# Exploring a nanobody's interface with a VOC domain-containing protein

The target is a VOC domain-containing protein from Geodermatophilaceae.

Target sequence: MSMLFVKLPVRDLPAARAFYQALGFRVEENSSDDGEAAVVLGDEQVLSLQTRERFAALLPGEPGDPSSAPTAVHALTAGGRAEVDDLVSRAIAAGGRPGAPAREEEASYSRSFADPDGNVWEVVWIDHVHVVN

Starting nanobody, numbered sequentially along the chain: DVQLVESGGGLVQAGGSLGLSCAASGTISSDNVMGWYRQAPGKQREMVATSTSGRKTYYADSAKGRFTISRDNAKNTVYLQMNSLKPEDTAVYYCNYIEKKKYGPGPAYWGQGTQVTVSS

Folding the sequences together gives this model.
Amino acid sequence: MSMLFVKLPVRDLPAARAFYQALGFRVEENSSDDGEAAVVLGDEQVLSLQTRERFAALLPGEPGDPSSAPTAVHALTAGGRAEVDDLVSRAIAAGGRPGAPAREEEASYSRSFADPDGNVWEVVWIDHVHVVN
Amino acid sequence: DVQLVESGGGLVQAGGSLGLSCAASGTISSDNVMGWYRQAPGKQREMVATSTSGRKTYYADSAKGRFTISRDNAKNTVYLQMNSLKPEDTAVYYCNYIEKKKYGPGPAYWGQGTQVTVSS
Repeated sequence: MSMLFVKLPVRDLPAARAFYQALGFRVEENSSDDGEAAVVLGDEQVLSLQTRERFAALLPGEPGDPSSAPTAVHALTAGGRAEVDDLVSRAIAAGGRPGAPAREEEASYSRSFADPDGNVWEVVWIDHVHVVN
Repeated sequence: DVQLVESGGGLVQAGGSLGLSCAASGTISSDNVMGWYRQAPGKQREMVATSTSGRKTYYADSAKGRFTISRDNAKNTVYLQMNSLKPEDTAVYYCNYIEKKKYGPGPAYWGQGTQVTVSS
């Protein structure tokens, strides 16, 4: 597969859009409407923020609540330790919550946060120079 | 790089009004988000209001109905009009500029902050 779409439920779509825009992501307006916002993560990776009503239409049952029982950790790479810290700090300032403690390893550095709806993100720097070619 | 210069802070009585401005200079992208954050003593910095370069706006619940964000894209300047101020609005207010990249999160730039103090 060449494209990945991740769909996440949000309680307040305008607030969720503002959160991801505060992290520095673009929203693709041509793929967005009142029930969905398409957040461009990368060349072939899209985050679809959906109202709970829109999200429920994709399920045989009711949507879960990520804030009480998260089932996934979504990871993004960053260009260095400072960028990891900056993105997490911006997420918290934009209304997110801090996640698990920072992990420092020989060839990687990561931190995490939850968005206002409880969807969990990890931001990871991987030192490709120190990782075997 | 982007530099931000804030102005307009000060001391005001509860119920009063105050206008903040922030001018961005340097390498300014056409696709960005500017906004206002605040930090009270002992609290985390929190978003107050943001505006995209396309003028889509967002307000935190604490600001809705009382604060208005606007921008002048020709001057790369963002404004925050604060009305019906309360002592709880006392904080250092920071201007923020986010460059939106085609892919991935863009860099953020912050001003030095301007003190807003609301006396009862």

All structures and binding outcomes here are computed predictions, not measurements.

## 1. P105M

Per the model, P105M moves binding sharply downward relative to the starting design, our first incumbent. The binder's Pro105, in the CDR3 loop, rests against the target's Phe25 and Leu87, whereas the methionine variant has no reliable placement on the target. Both side chains are hydrophobic, so proline's compact ring and its restraint on the backbone may be what matters.

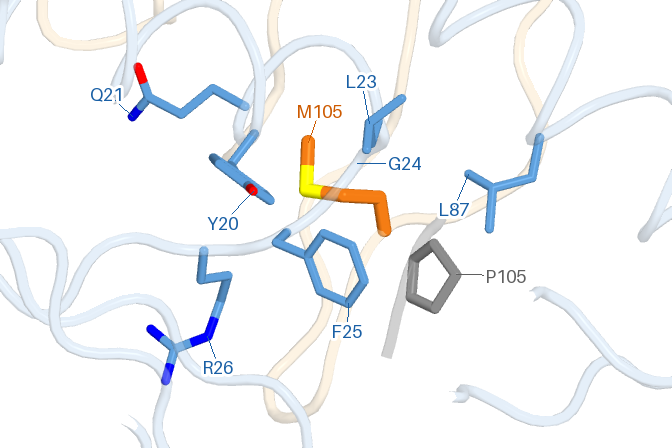
P105M overlaid on the earlier pose near target Gly24, Phe25 and Leu87, with the old side chain gray, the new one orange and target residues blue. Dashes in these pictures mark polar contacts in a single prediction; the discussion ignores those that don't recur across predictions.

## 2. A108N

A108N is predicted to weaken binding greatly. Ala108 in CDR3 lies against Arg90 on a target helix, and with asparagine the complex becomes uncertain. A larger, polar side chain may be hard to accommodate where a methyl group sat.

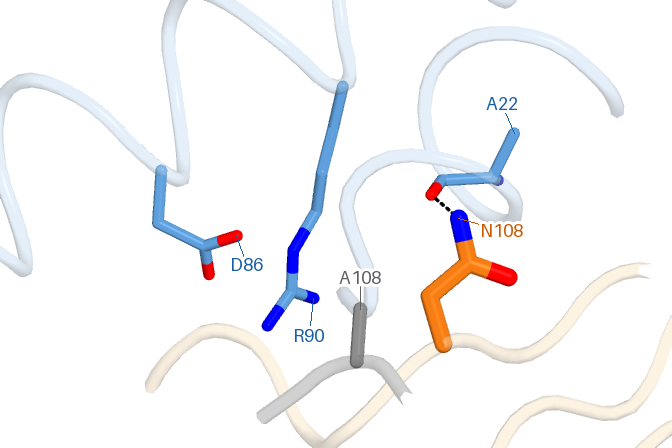
A108N with target Ala22, Asp86 and Arg90.

## 3. G104W

Put simply, G104W should make this binder stick far less tightly, according to the model. The backbone of CDR3's Gly104 hydrogen-bonds to that of Leu41 on a target strand. Tryptophan yields no dependable pose, perhaps because its bulk keeps the two backbones apart.

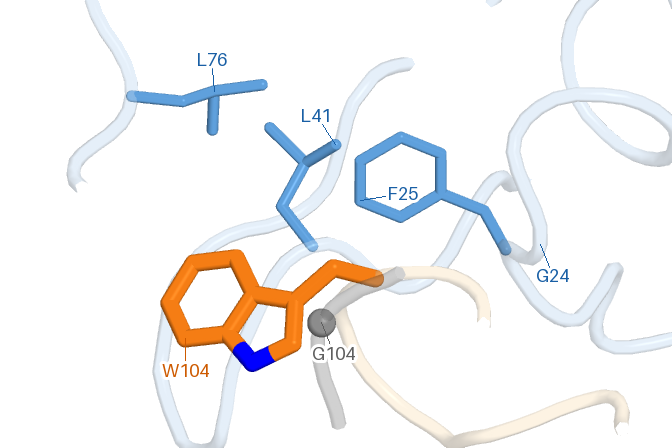
G104W overlaid on the earlier pose, with target Phe25, Leu41 and Leu76.

## 4. Y103R

Under Y103R, the interface is predicted to become stronger. Tyr103 in CDR3 touches the target's Val40, Gly42 and Asp43, and hydrogen-bonds to Asp43. Arginine contacts only Asp43, forming a salt bridge with it. Over in CDR2, the binder's Lys56 gains packing against target Arg17, and its Tyr58 against target Pro14.

A positive side chain suits an acidic neighbor, but the gain could also come from shedding the aromatic ring or from the added CDR2 contacts. Y103R is carried forward as the incumbent.

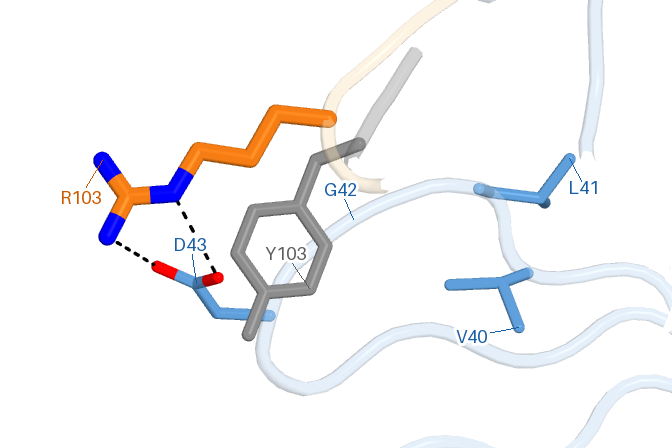
Y103R with target Val40, Leu41, Gly42 and Asp43.

## 5. P105I

For the P105I variant, modelled binding is much worse than the incumbent's. Proline's contact with target Phe25 and Leu87 again gives way to an unsettled complex. With both isoleucine and methionine faring poorly, hydrophobicity alone seems insufficient here.

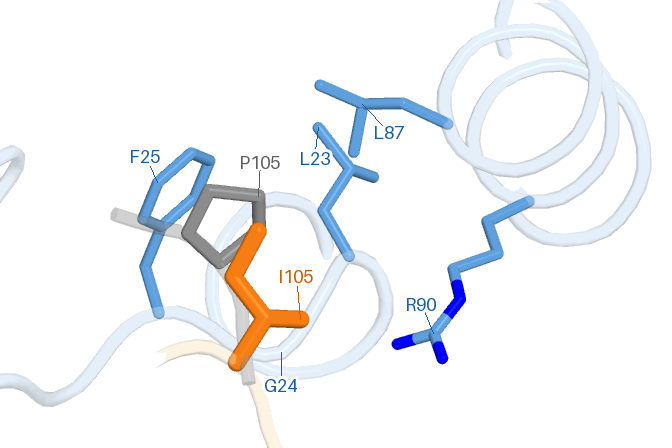
P105I with target Phe25, Leu87 and Arg90.

## 6. K101Y

Predicted binding falls steeply after K101Y. Lys101 in CDR3 only grazes the target's Gly24 and Arg26, yet the tyrosine variant cannot be placed with confidence. Such light contacts do not explain so large a loss.

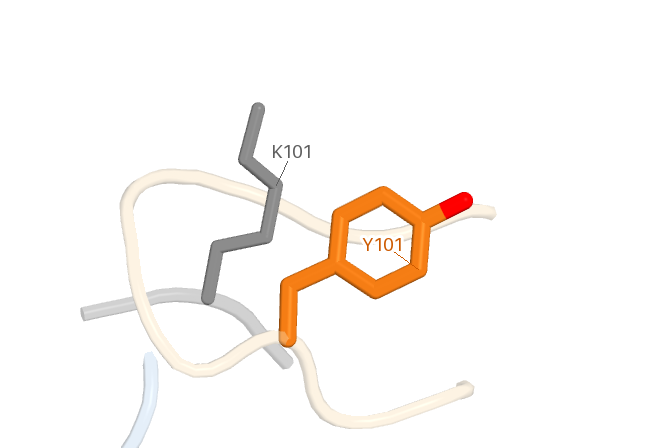
K101Y, with no target residue near enough to be drawn.

## 7. I98L

I98L severely weakens computed binding. Ile98 in CDR3 sits against Ala22 on a target helix, while leucine leaves the binder's position in doubt. The two residues are isomers, so the difference probably lies in shape: isoleucine branches one carbon closer to the backbone.

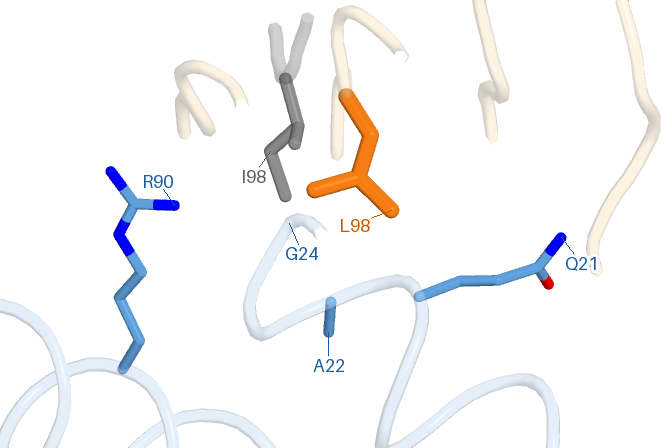
I98L with target Gln21, Ala22 and Arg90.

## 8. K101I

K101I is expected to make the binder hold on much less tightly. Lysine's glancing contact with target Gly24 and Arg26 is again replaced by an unreliable pose. Both replacements here remove a charge and add a more hydrophobic group, which might disturb the loop, though the contacts offer no clear cause.

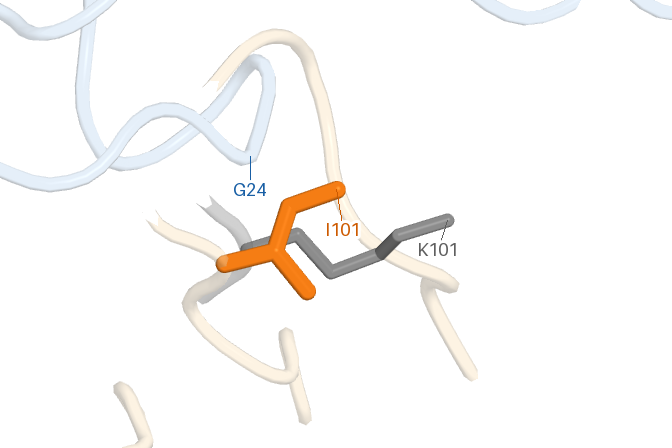
K101I overlaid on the earlier pose, with target Gly24.

## 9. R103L

Under R103L, the modelled interface becomes neither stronger nor weaker. Leucine gives up arginine's salt bridge with target Asp43, but still touches that residue and adds Gly42. The binder's Lys100 also loses its contact with target Arg26.

The salt bridge therefore appears dispensable, and the earlier gain may owe something to removing tyrosine. With no advantage for leucine, the incumbent keeps Arg103.

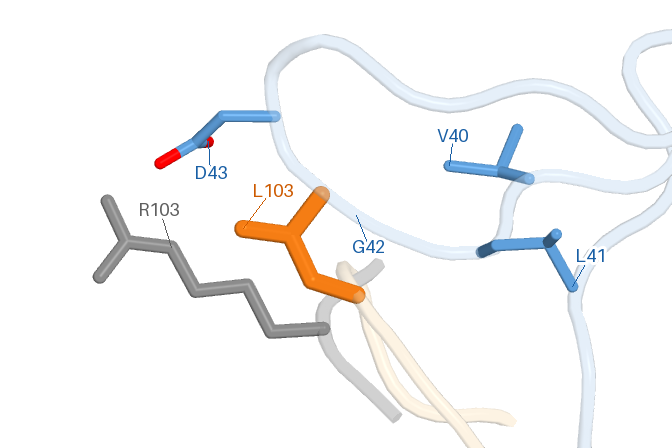
R103L with target Val40, Leu41, Gly42 and Asp43.

## 10. G106L

The G106L variant binds far worse in the model. Gly106 in CDR3 makes two hydrogen bonds through its backbone, one to the backbone of target Gly24 and one to target Arg90. Leucine produces no trustworthy arrangement, and its nonpolar side chain may be ill suited to this hydrogen-bonded spot.

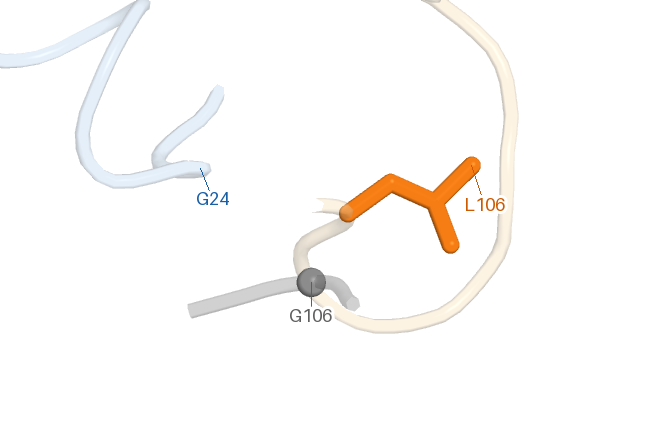
G106L with target Gly24.

## 11. G106S

Per the model, G106S sends binding well below the incumbent's. Serine keeps both of glycine's hydrogen bonds and adds packing against target Gly24, but the whole binder shifts.

Its framework residue Tyr37 leaves target Ala93 and hydrogen-bonds to the backbone of target Ala18. Its Met47 loses a backbone hydrogen bond with Ala93 and contact with target Ala94. Meanwhile, its Gln44 gains a hydrogen bond to the target's Gly96 backbone and touches the neighboring Arg97. These new contacts apparently fail to compensate for the lost framework grip.

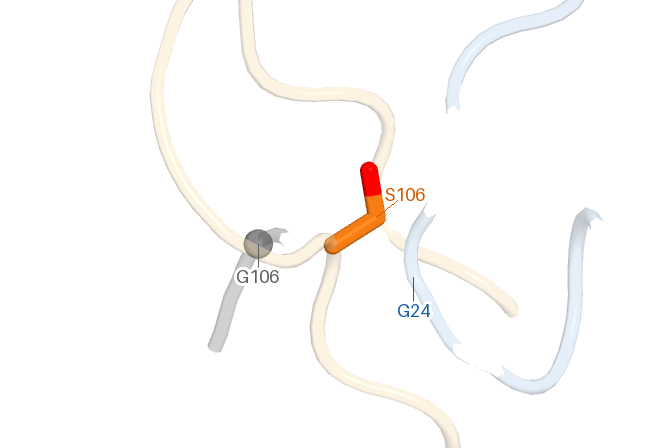
G106S with target Gly24.

## 12. Y58M

Y58M is predicted to weaken binding drastically. Tyr58 in CDR2 covers Pro14, Ala15 and Ala18 on a target helix, whereas methionine leaves the docking unresolved. A broad, rigid ring plausibly covers these small nonpolar residues better than a slender, flexible chain.

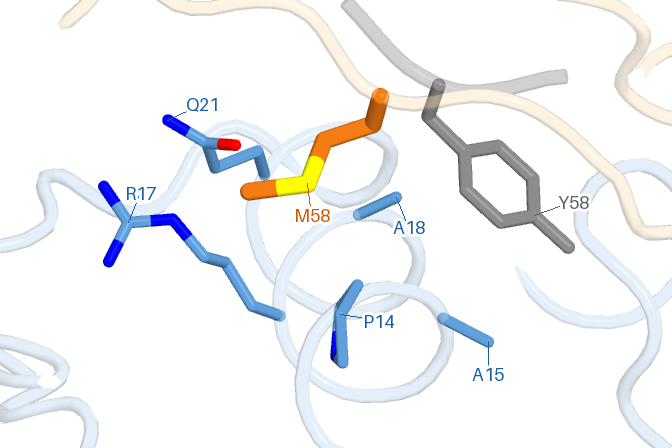
Y58M with target Pro14, Ala15 and Ala18.

## 13. K100Q

Put simply, K100Q makes the binder stick much more tightly in the prediction. In the incumbent, CDR3's Lys100 lies against target Phe25 and Arg26. Glutamine keeps both contacts, reaches target Gln21 and hydrogen-bonds to its backbone. The binder's Val33, in CDR1, also comes to rest against Gln21.

The neutral amide probably helps in two ways, supplying a hydrogen bond and removing a positive charge beside Arg26. The incumbent now carries K100Q+Y103R.

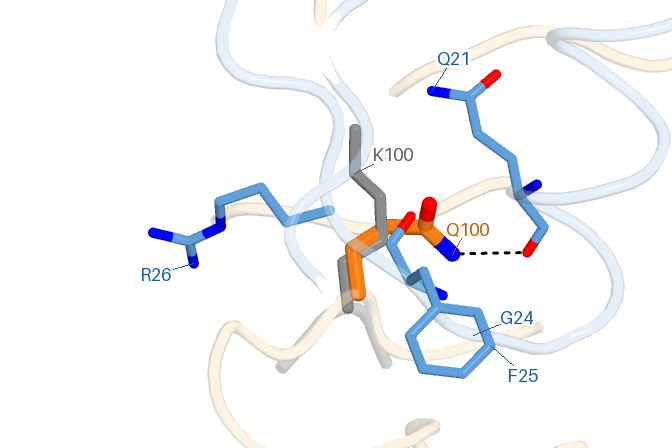
K100Q with target Gln21, Phe25 and Arg26.

## 14. G106N

Under G106N, the interface is expected to stay about as strong. Asparagine preserves glycine's backbone hydrogen bonds with target Gly24 and Arg90, packs against Gly24 and adds another hydrogen bond to its backbone.

Size alone thus cannot explain this position, since the smaller serine fared badly. The extra bond may offset the cost of a side chain, or Gln100, absent from the earlier variants, may steady the loop. The incumbent retains Gly106.

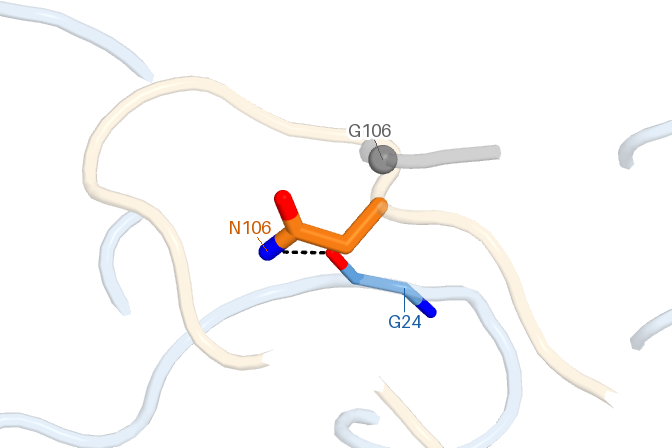
G106N with target Gly24.

## 15. D31Q

For the D31Q variant, predicted binding is essentially unchanged. Asp31 in CDR1 forms a salt bridge with target Arg26, and glutamine maintains contact without the charge pair. The bridge seems to add little, perhaps because water competes for the charged groups. Asp31 stays.

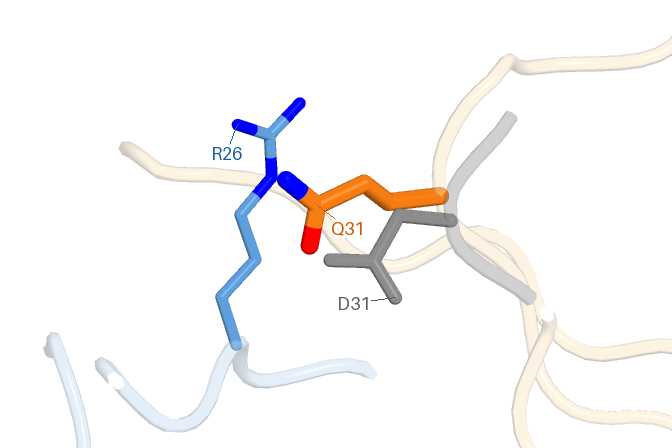
D31Q with target Arg26.

## 16. I98W

After I98W, computed binding moves far downward. Tryptophan keeps isoleucine's contact with target Ala22 and extends to target Gln21. However, the binder's Val33 loses its contact with Gln21, and its Asp31 loses the salt bridge with target Arg26.

Since losing that bridge cost little in D31Q, a poor fit of the large ring is the likelier cause. Together with I98L, this suggests that position 98 needs a particular shape.

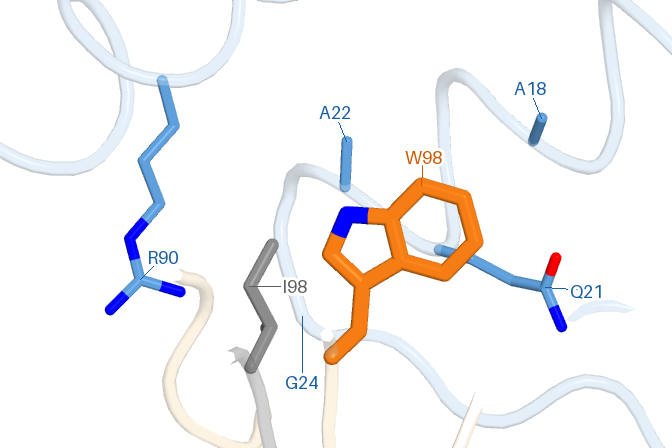
I98W with target Ala18, Gln21 and Ala22.

## What this target wants from a binder

The best design is K100Q+Y103R, which has a confidently modelled interface and is predicted to bind far better than the starting nanobody.

Final sequence: DVQLVESGGGLVQAGGSLGLSCAASGTISSDNVMGWYRQAPGKQREMVATSTSGRKTYYADSAKGRFTISRDNAKNTVYLQMNSLKPEDTAVYYCNYIEQKKRGPGPAYWGQGTQVTVSS

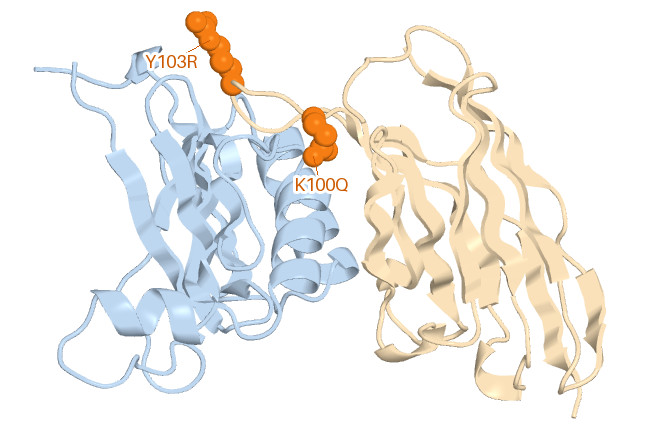
The final complex, with the target pale blue, the binder pale orange and the side chains changed from the start as orange spheres.

The predictions favor a CDR3 that fits closely and hydrogen-bonds through its backbone. In the final design, binder Lys101 pairs with the backbones of target Gly24 and Arg26, Lys102 with target Gly42, Gly104 with target Leu41, and Gly106 with target Gly24. Within that loop, the model prefers proline at 105 against target Phe25 and Leu87, alanine at 108 against target Arg90, and isoleucine at 98 against target Ala22.

The largest predicted gain comes from a neutral amide at binder position 100, bonding to the backbone of target Gln21. At 103, beside target Asp43, arginine is favored over tyrosine, and leucine does about as well as arginine. Position 31 accepts aspartate or glutamine, and 106 accepts glycine or, alongside Gln100, asparagine.

Outside CDR3, the predictions favor keeping Tyr58's ring over target Pro14, Ala15 and Ala18. The framework contacts of Tyr37 and Met47 around target Ala93 and Ala94 also look worth preserving, although neither binder residue was replaced directly.

The model argues against tryptophan at 104, methionine or isoleucine at 105, leucine or serine at 106, and asparagine at 108. It likewise disfavors leucine or tryptophan at 98, tyrosine or isoleucine at 101, and methionine at 58. Here, fit and a preserved pose appear to count for more than added hydrophobic bulk or any single salt bridge.